# Minibinder substitutions against a Bacteroidota sulfurtransferase

The target is a rhodanese-related sulfurtransferase from Bacteroidota, possibly one domain of it. The site is a helical surface mixing nonpolar, polar and charged side chains, and the binder is a helical protein of 93 residues. All structures and effects on binding here are computational predictions, not measurements.

Target sequence: MGIVSVLFGKCQPDFKSLVDSGALIVDVRSPQEFASGHIDGSVNILLDTIGSKAVFFNKDGKPVFTCCRSGARSEIAAELLRAAAVEIYNGGAWDKLRKKI

Starting binder: SREDGERFARVMFNVHAALDRYLERFIARGPAAVSEDEFETLGGLYRSAIKFVDENRAQFVADLGRERGEAIYRKAKAHLERSLRRLQELRAQ

Modelled complex:
């Protein structure tokens, strides 16, 4: 991969590598959904409160993956955290995300 | 510190702007294309943002001084309440 390719190409994130390096997994489902099954090491944060917590994620500086049941809620959470300048990736459905990491 | 307070306010307003972008998307789609779950989700986000602004009013004053801290509080509160009203009005159409 040459310097020209880096400047004009896009690198897809390696989800496993980012998680192994300390990226946070934020699950925006309900506490009941989270208790019934979730990615080990993920944190449950209700979607309603994600915007108010964004300043704390901004200060922490770690990359964040958001996840939910089907991907729609995790996309909203990712957009709100991205607005707060958090390095963010929409992880989508939690059970599919788990298979990628 | 004042620098921390200004950054906190900037991040907060950026998040509020993102909420407003979702509201504009709902308006553009029209209320018939927006599900009840979508209305409740965005409504919850606005209500939580209002609660957060209320809870941090004293912090704005402590970090930025009374005049600027109160101005930030009033601006944020009024805007969020107006946006929530617009969402409720859209849902009622």
């Amino acid at each position: 991969m040459g310097i020209v390719s880096v400047l004009f190409g896009k690198c897809q994130p390696d989800f496993k590598s980012l998680v192994d390096s300390g990226a946070l997994i934020v699950d925006v489902r309900s506490p009941q959904e989270f208790a019934s099954g979730h990615i080990d090491g993920s944190v449950n944060i209700l979607l309603d409160t994600i915007g108010s917590k964004a300043v704390f994620f901004n200060k922490d500086g770690k990359p964040v993956f958001t996840c939910c049941r089907s991907g729609a809620r995790s996309e909203i959470a990712a957009e709100l955290l991205r607005a707060a300048a958090v390095e963010i990736y929409n992880g989508g459905a939690w059970d599919k995300l788990r298979k990628k990491i | 510190s004042r620098e921390d307070g200004e950054r906190f306010a900037r991040v907060m307003f950026n998040v509020h702007a993102a909420l407003d972008r979702y509201l504009e998307r709902f308006i553009a789609r029209g209320p018939a294309a927006v599900s009840e779950d979508e209305f409740e989700t965005l409504g919850g986000l606005y209500r939580s943002a209002i609660k957060f602004v209320d809870e941090n009013r004293a912090q704005f004053v402590a970090d930025l001084g009374r005049e600027r801290g109160e101005a930030i509080y009033r601006k944020a509160k009024a805007h969020l309440e107006r946006s929530l009203r617009r969402l409720q009005e859209l849902r009622a159409q």

On the binder's first helix, Phe8, Val11 and Val15 cover target Gly51, Val55 and Ala84, while Leu19 and Tyr22 cover target Ile76, Glu79 and Leu80. Binder Arg7 hydrogen-bonds to target Asn58, and binder Arg21 and Arg25 form salt bridges with target Glu79. The second helix sets Leu45, Ser48 and Phe52 against target Asp48, Ser52 and Leu80. Each mutant is compared with the current lead, initially this design.

## Valine 15 to glutamine, leucine 90 to phenylalanine

The predicted effect is strongly negative. Binder Val15 rests on target Gly51 and Ala84, while binder Leu90, on the third helix, has no stable target contact. The mutant cannot be placed reliably. A polar amide on a nonpolar patch is a plausible cause, but the substitutions are not separated.

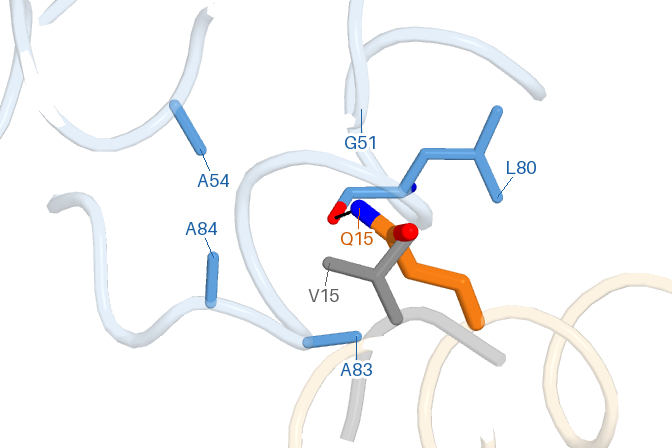
Valine 15 to glutamine, old side chain gray and new orange, with target residues including Gly51 and Ala84 in blue. Here and below, any dashes link polar atoms that lie close in one sampled model; the text counts only contacts that most of the models share.

## Serine 48 to lysine

This substitution has a large negative predicted effect. Binder Ser48 lies against target Asp48 and hydrogen-bonds to its backbone, and with lysine no dependable complex emerges. The charges look complementary, but the long side chain may not fit so close to the target.

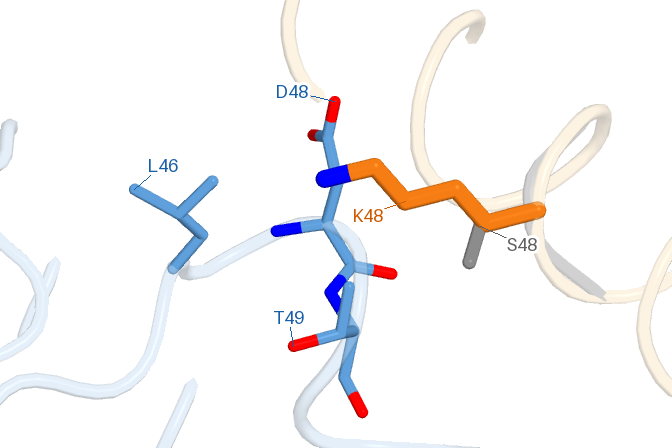
Serine 48 to lysine, overlaid on the earlier design's pose, beside target Leu46, Asp48 and Thr49.

## Valine 11 to glutamate, phenylalanine 52 to valine

Together these are strongly negative in the prediction. Binder Val11 touches target Val55 and Ala84, and binder Phe52 touches target Ser52, but the mutant's position is uncertain. Burying a carboxylate among nonpolar groups is probably costly, though either substitution could contribute.

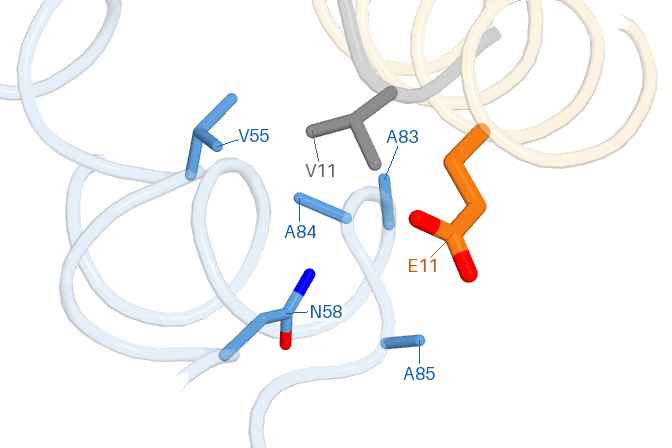
Valine 11 to glutamate near target Val55, Asn58 and Ala84.

## Alanine 18 to histidine

The predicted effect is negative by a wide margin. Binder Ala18, on the first helix, only grazes target Glu79, Leu80 and Ala83, and the histidine mutant has no convincing placement. The gap there may be too narrow for a ring.

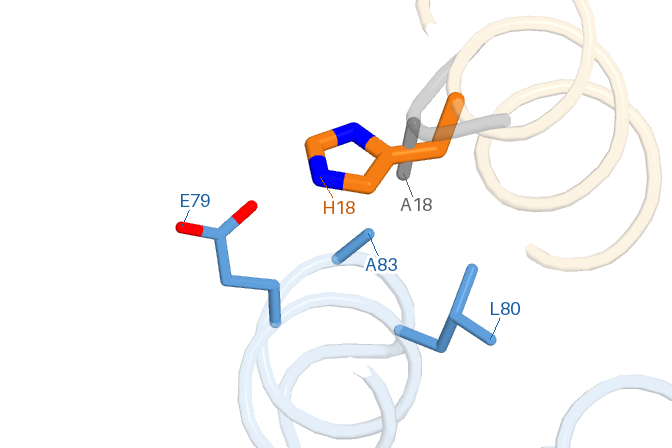
Alanine 18 to histidine facing target Glu79, Leu80 and Ala83.

## Valine 15 to leucine

Leucine has a negative predicted effect. It keeps valine's contacts with target Gly51 and Ala84 and adds target Ala54 and Leu80. The contacts alone do not explain the loss, although the extra bulk may crowd the helices.

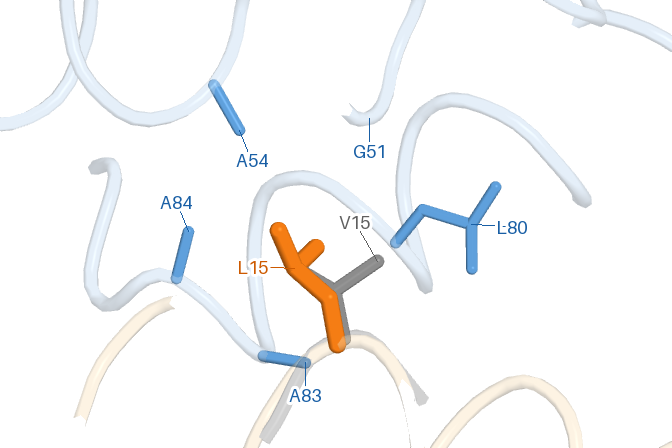
Valine 15 to leucine among target Gly51, Ala54, Leu80 and Ala84.

## Leucine 45 to threonine

Here the prediction is negative. Binder Leu45 spans target Asp48 and Leu80, and with threonine the binding arrangement becomes uncertain. A shorter, more polar side chain probably fills that space less well.

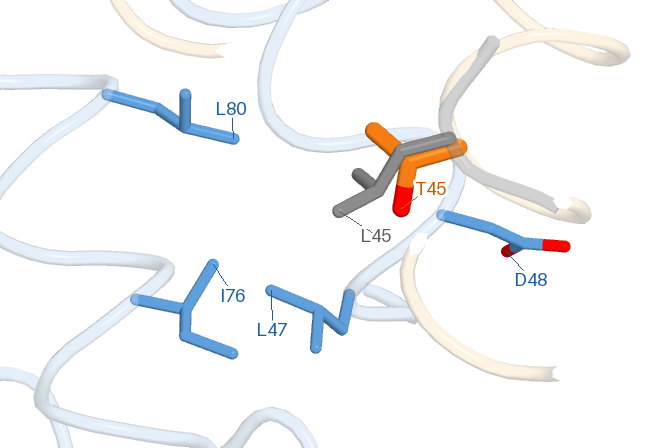
Leucine 45 to threonine beside target Leu47, Asp48, Ile76 and Leu80.

## Leucine 45 to tyrosine

The predicted effect is also negative. Leucine's packing against target Asp48 and Leu80 gives way to an unreliable model of the complex. Taken with threonine, this suggests a need for a medium-sized aliphatic side chain.

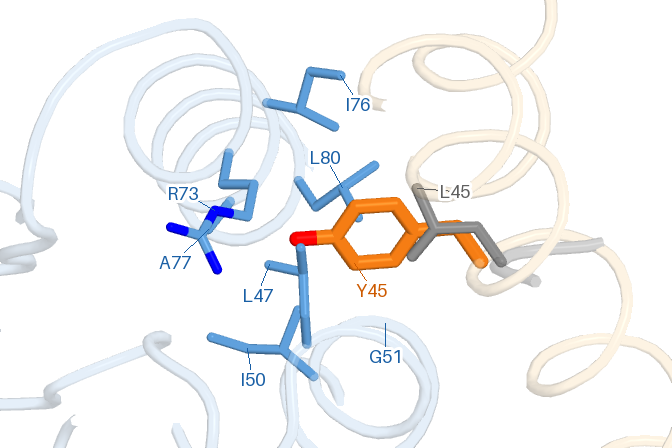
Leucine 45 to tyrosine near target Leu47, Arg73, Ile76 and Leu80.

## Phenylalanine 8 to leucine, serine 48 to asparagine

This pair has a positive predicted effect and becomes the current lead. Binder Leu8 keeps the contact with target Val55. Binder Asn48 gives up serine's backbone hydrogen bond, but lies against target Asp48 and Thr49 and hydrogen-bonds to target Ser52. A compact amide may suit this polar patch, though neither substitution can take sole credit.

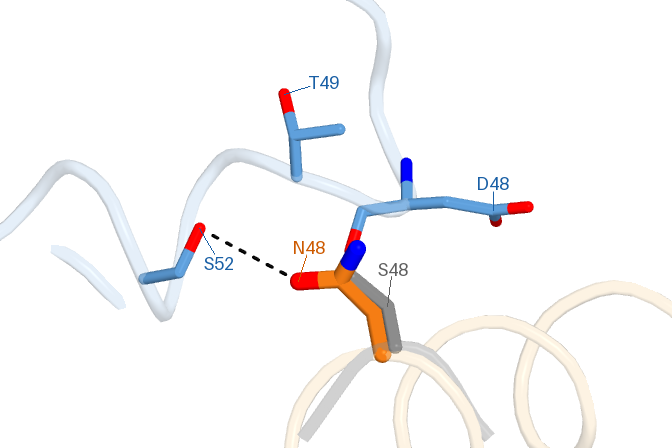
Serine 48 to asparagine with target Asp48, Thr49 and Ser52.

## Phenylalanine 52 to threonine

The predicted effect is strongly positive, and Thr52 joins the current lead. Like phenylalanine, it touches target Ser52. Elsewhere, binder Arg7 gains contact with target Val55 and binder Leu45 with target Leu47, while binder Val11 loses target Ala84. A small polar residue plausibly matches serine better than a bulky ring and lets the helices settle differently.

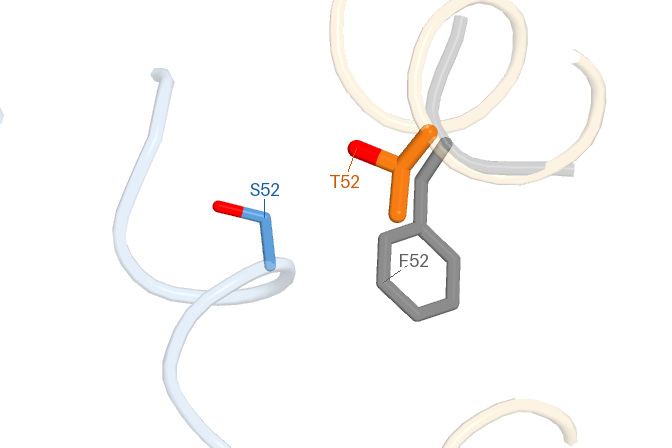
Phenylalanine 52 to threonine opposite target Ser52.

## Leucine 8 to alanine, glutamine 59 to glutamate

The prediction is essentially neutral, so neither is kept. Binder Ala8 still reaches target Val55, and binder position 59, on the second helix, has no lasting contact either way. Binder Val11 regains target Ala84, but binder Arg7 leaves target Val55, and binder Tyr22 and Arg25 lose their hydrogen bond and salt bridge to target Glu79. These shifts may be minor or may offset one another.

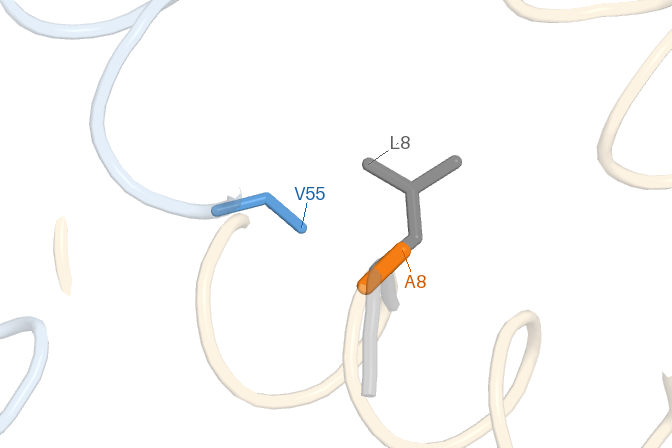
Leucine 8 to alanine next to target Val55.

## Leucine 45 to alanine

A large negative effect is predicted. In the current lead, Leu45 contacts target Leu47, Asp48 and Leu80, whereas the alanine mutant has no trustworthy placement. A methyl group presumably leaves that largely nonpolar space unfilled.

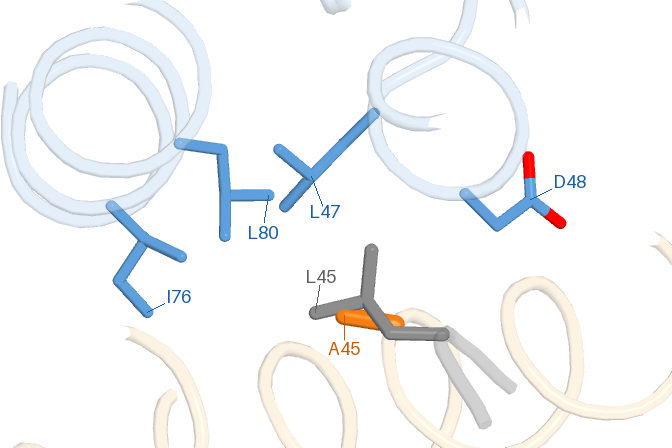
Leucine 45 to alanine amid target Leu47, Asp48, Ile76 and Leu80.

## Arginine 25 to lysine

Predicted binding is about unchanged, and the current lead keeps arginine. Lysine loses the salt bridge to target Glu79, and binder Tyr22 loses its hydrogen bond to the same residue. These polar links seem to contribute little, perhaps because water competes for them.

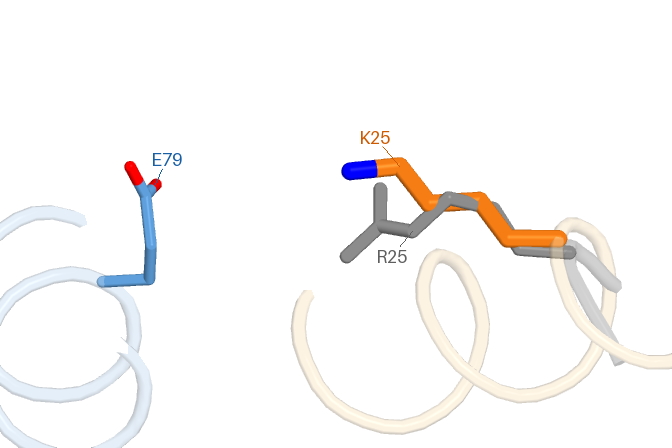
Arginine 25 to lysine near target Glu79.

## Tyrosine 22 to methionine, leucine 84 to tyrosine

The predicted effect is positive, and both enter the current lead. Binder Met22 loses tyrosine's hydrogen bond but still lies on target Ile76 and Glu79 and adds target Leu80. Binder position 84, on the third helix, has no consistent target contact before or after. Flexible nonpolar packing by methionine is the likelier explanation, but it is not tested alone.

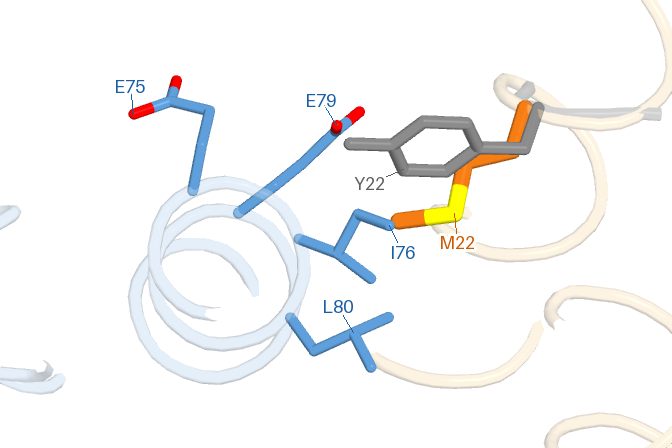
Tyrosine 22 to methionine with target Glu75, Ile76, Glu79 and Leu80.

## Methionine 22 to glutamate

This mutant's predicted effect is sharply negative. Methionine's contacts with target Ile76, Glu79 and Leu80 disappear, and a new contact between binder Ala18 and target Leu80 does not compensate. Glutamate is probably both a poor partner for the nonpolar residues and repelled by target Glu79.

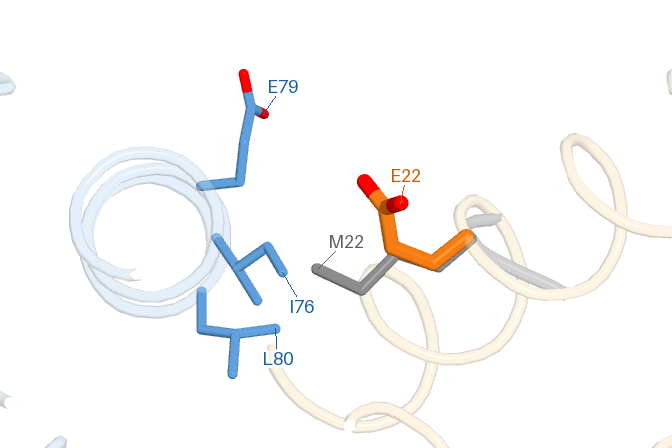
Methionine 22 to glutamate facing target Ile76, Glu79 and Leu80.

## Asparagine 14 to alanine, isoleucine 50 to phenylalanine

No appreciable effect is predicted, and the current lead stands. On the binder's first helix, Asn14 brushes target Ala83, and alanine only skims target Ala83 and Ala84. Binder position 50, on the second helix, makes no persistent contact with either side chain, so both positions appear peripheral.

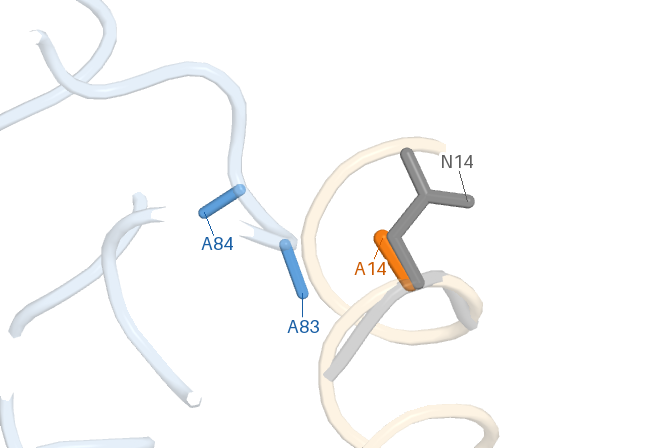
Asparagine 14 to alanine beside target Ala83 and Ala84.

## Valine 11 to isoleucine, valine 15 to glutamine

The combined predicted effect is negative. Binder Ile11 keeps target Val55 and Asn58 but trades target Ala54 for Ala84. Binder Val15 makes only light contacts in the current lead, whereas Gln15 presses on target Gly51 and hydrogen-bonds to the backbone of target Leu80. Binder Asn14 gains packing on target Ala83, but binder Arg7 and Leu8 both lose target Val55. The larger side chains may lift the start of the helix, outweighing the new hydrogen bond.

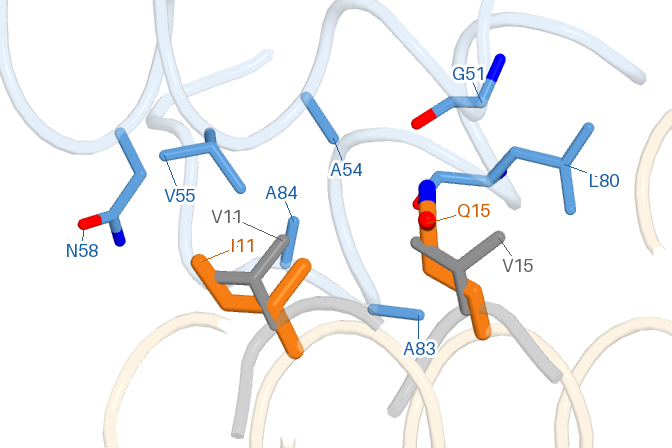
Valine 11 to isoleucine and valine 15 to glutamine near target Gly51, Val55, Asn58, Leu80 and Ala84.

## Valine 11 to histidine

The prediction is heavily negative. Binder Val11 nestles against target Ala54, Val55 and Asn58, and histidine leaves the complex without a reliable arrangement. Its ring is probably too large and polar, consistent with the mutants carrying glutamate or isoleucine here.

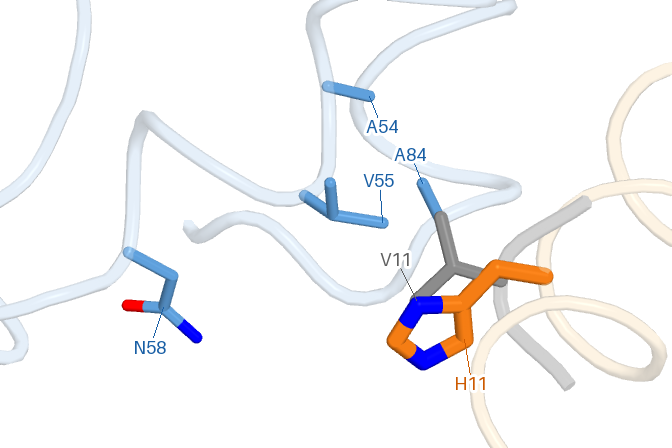
Valine 11 to histidine among target Ala54, Val55, Asn58 and Ala84.

## The final design and what this target wants

The best design carries phenylalanine 8 to leucine, tyrosine 22 to methionine, serine 48 to asparagine, phenylalanine 52 to threonine and leucine 84 to tyrosine. Relative to the start, the predicted effect is strongly positive, and the interface is modelled with confidence.

Final binder: SREDGERLARVMFNVHAALDRMLERFIARGPAAVSEDEFETLGGLYRNAIKTVDENRAQFVADLGRERGEAIYRKAKAHLERSYRRLQELRAQ

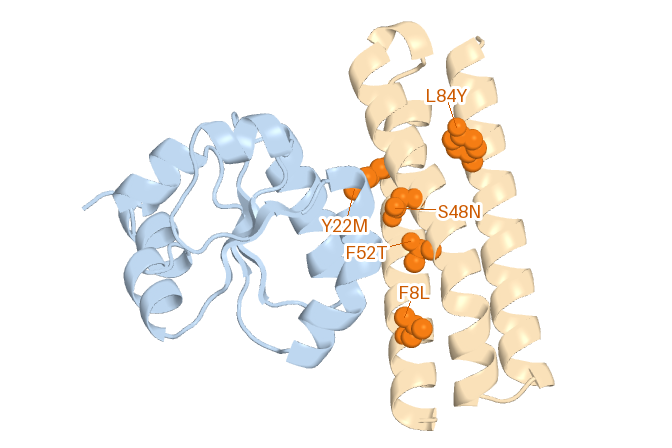
The final complex, with the target pale blue, the binder pale orange and side chains that differ from the start as orange spheres.

The predictions favor a closely fitted nonpolar core, with binder Leu19, Met22 and Leu45 around target Leu80. Leucine beats smaller, polar and aromatic alternatives at binder position 45. Along the binder's first helix they favor compact residues: valine at 11 and 15 and alanine at 18. Opposite target Asp48, Thr49 and Ser52, they favor modest, uncharged polar side chains, most clearly binder Thr52 and probably Asn48.

At the edges, binder Arg7 and Leu8 cover target Val55, Arg7 hydrogen-bonds to target Asn58, and binder Asp4 and Arg25 form salt bridges with target Lys59 and Glu79, respectively. Binder positions 8 and 25 appear tolerant of change. The predictions argue against extra bulk at binder positions 11, 15 and 18, lysine at 48, phenylalanine at 52, and glutamate at 22 and probably at 11.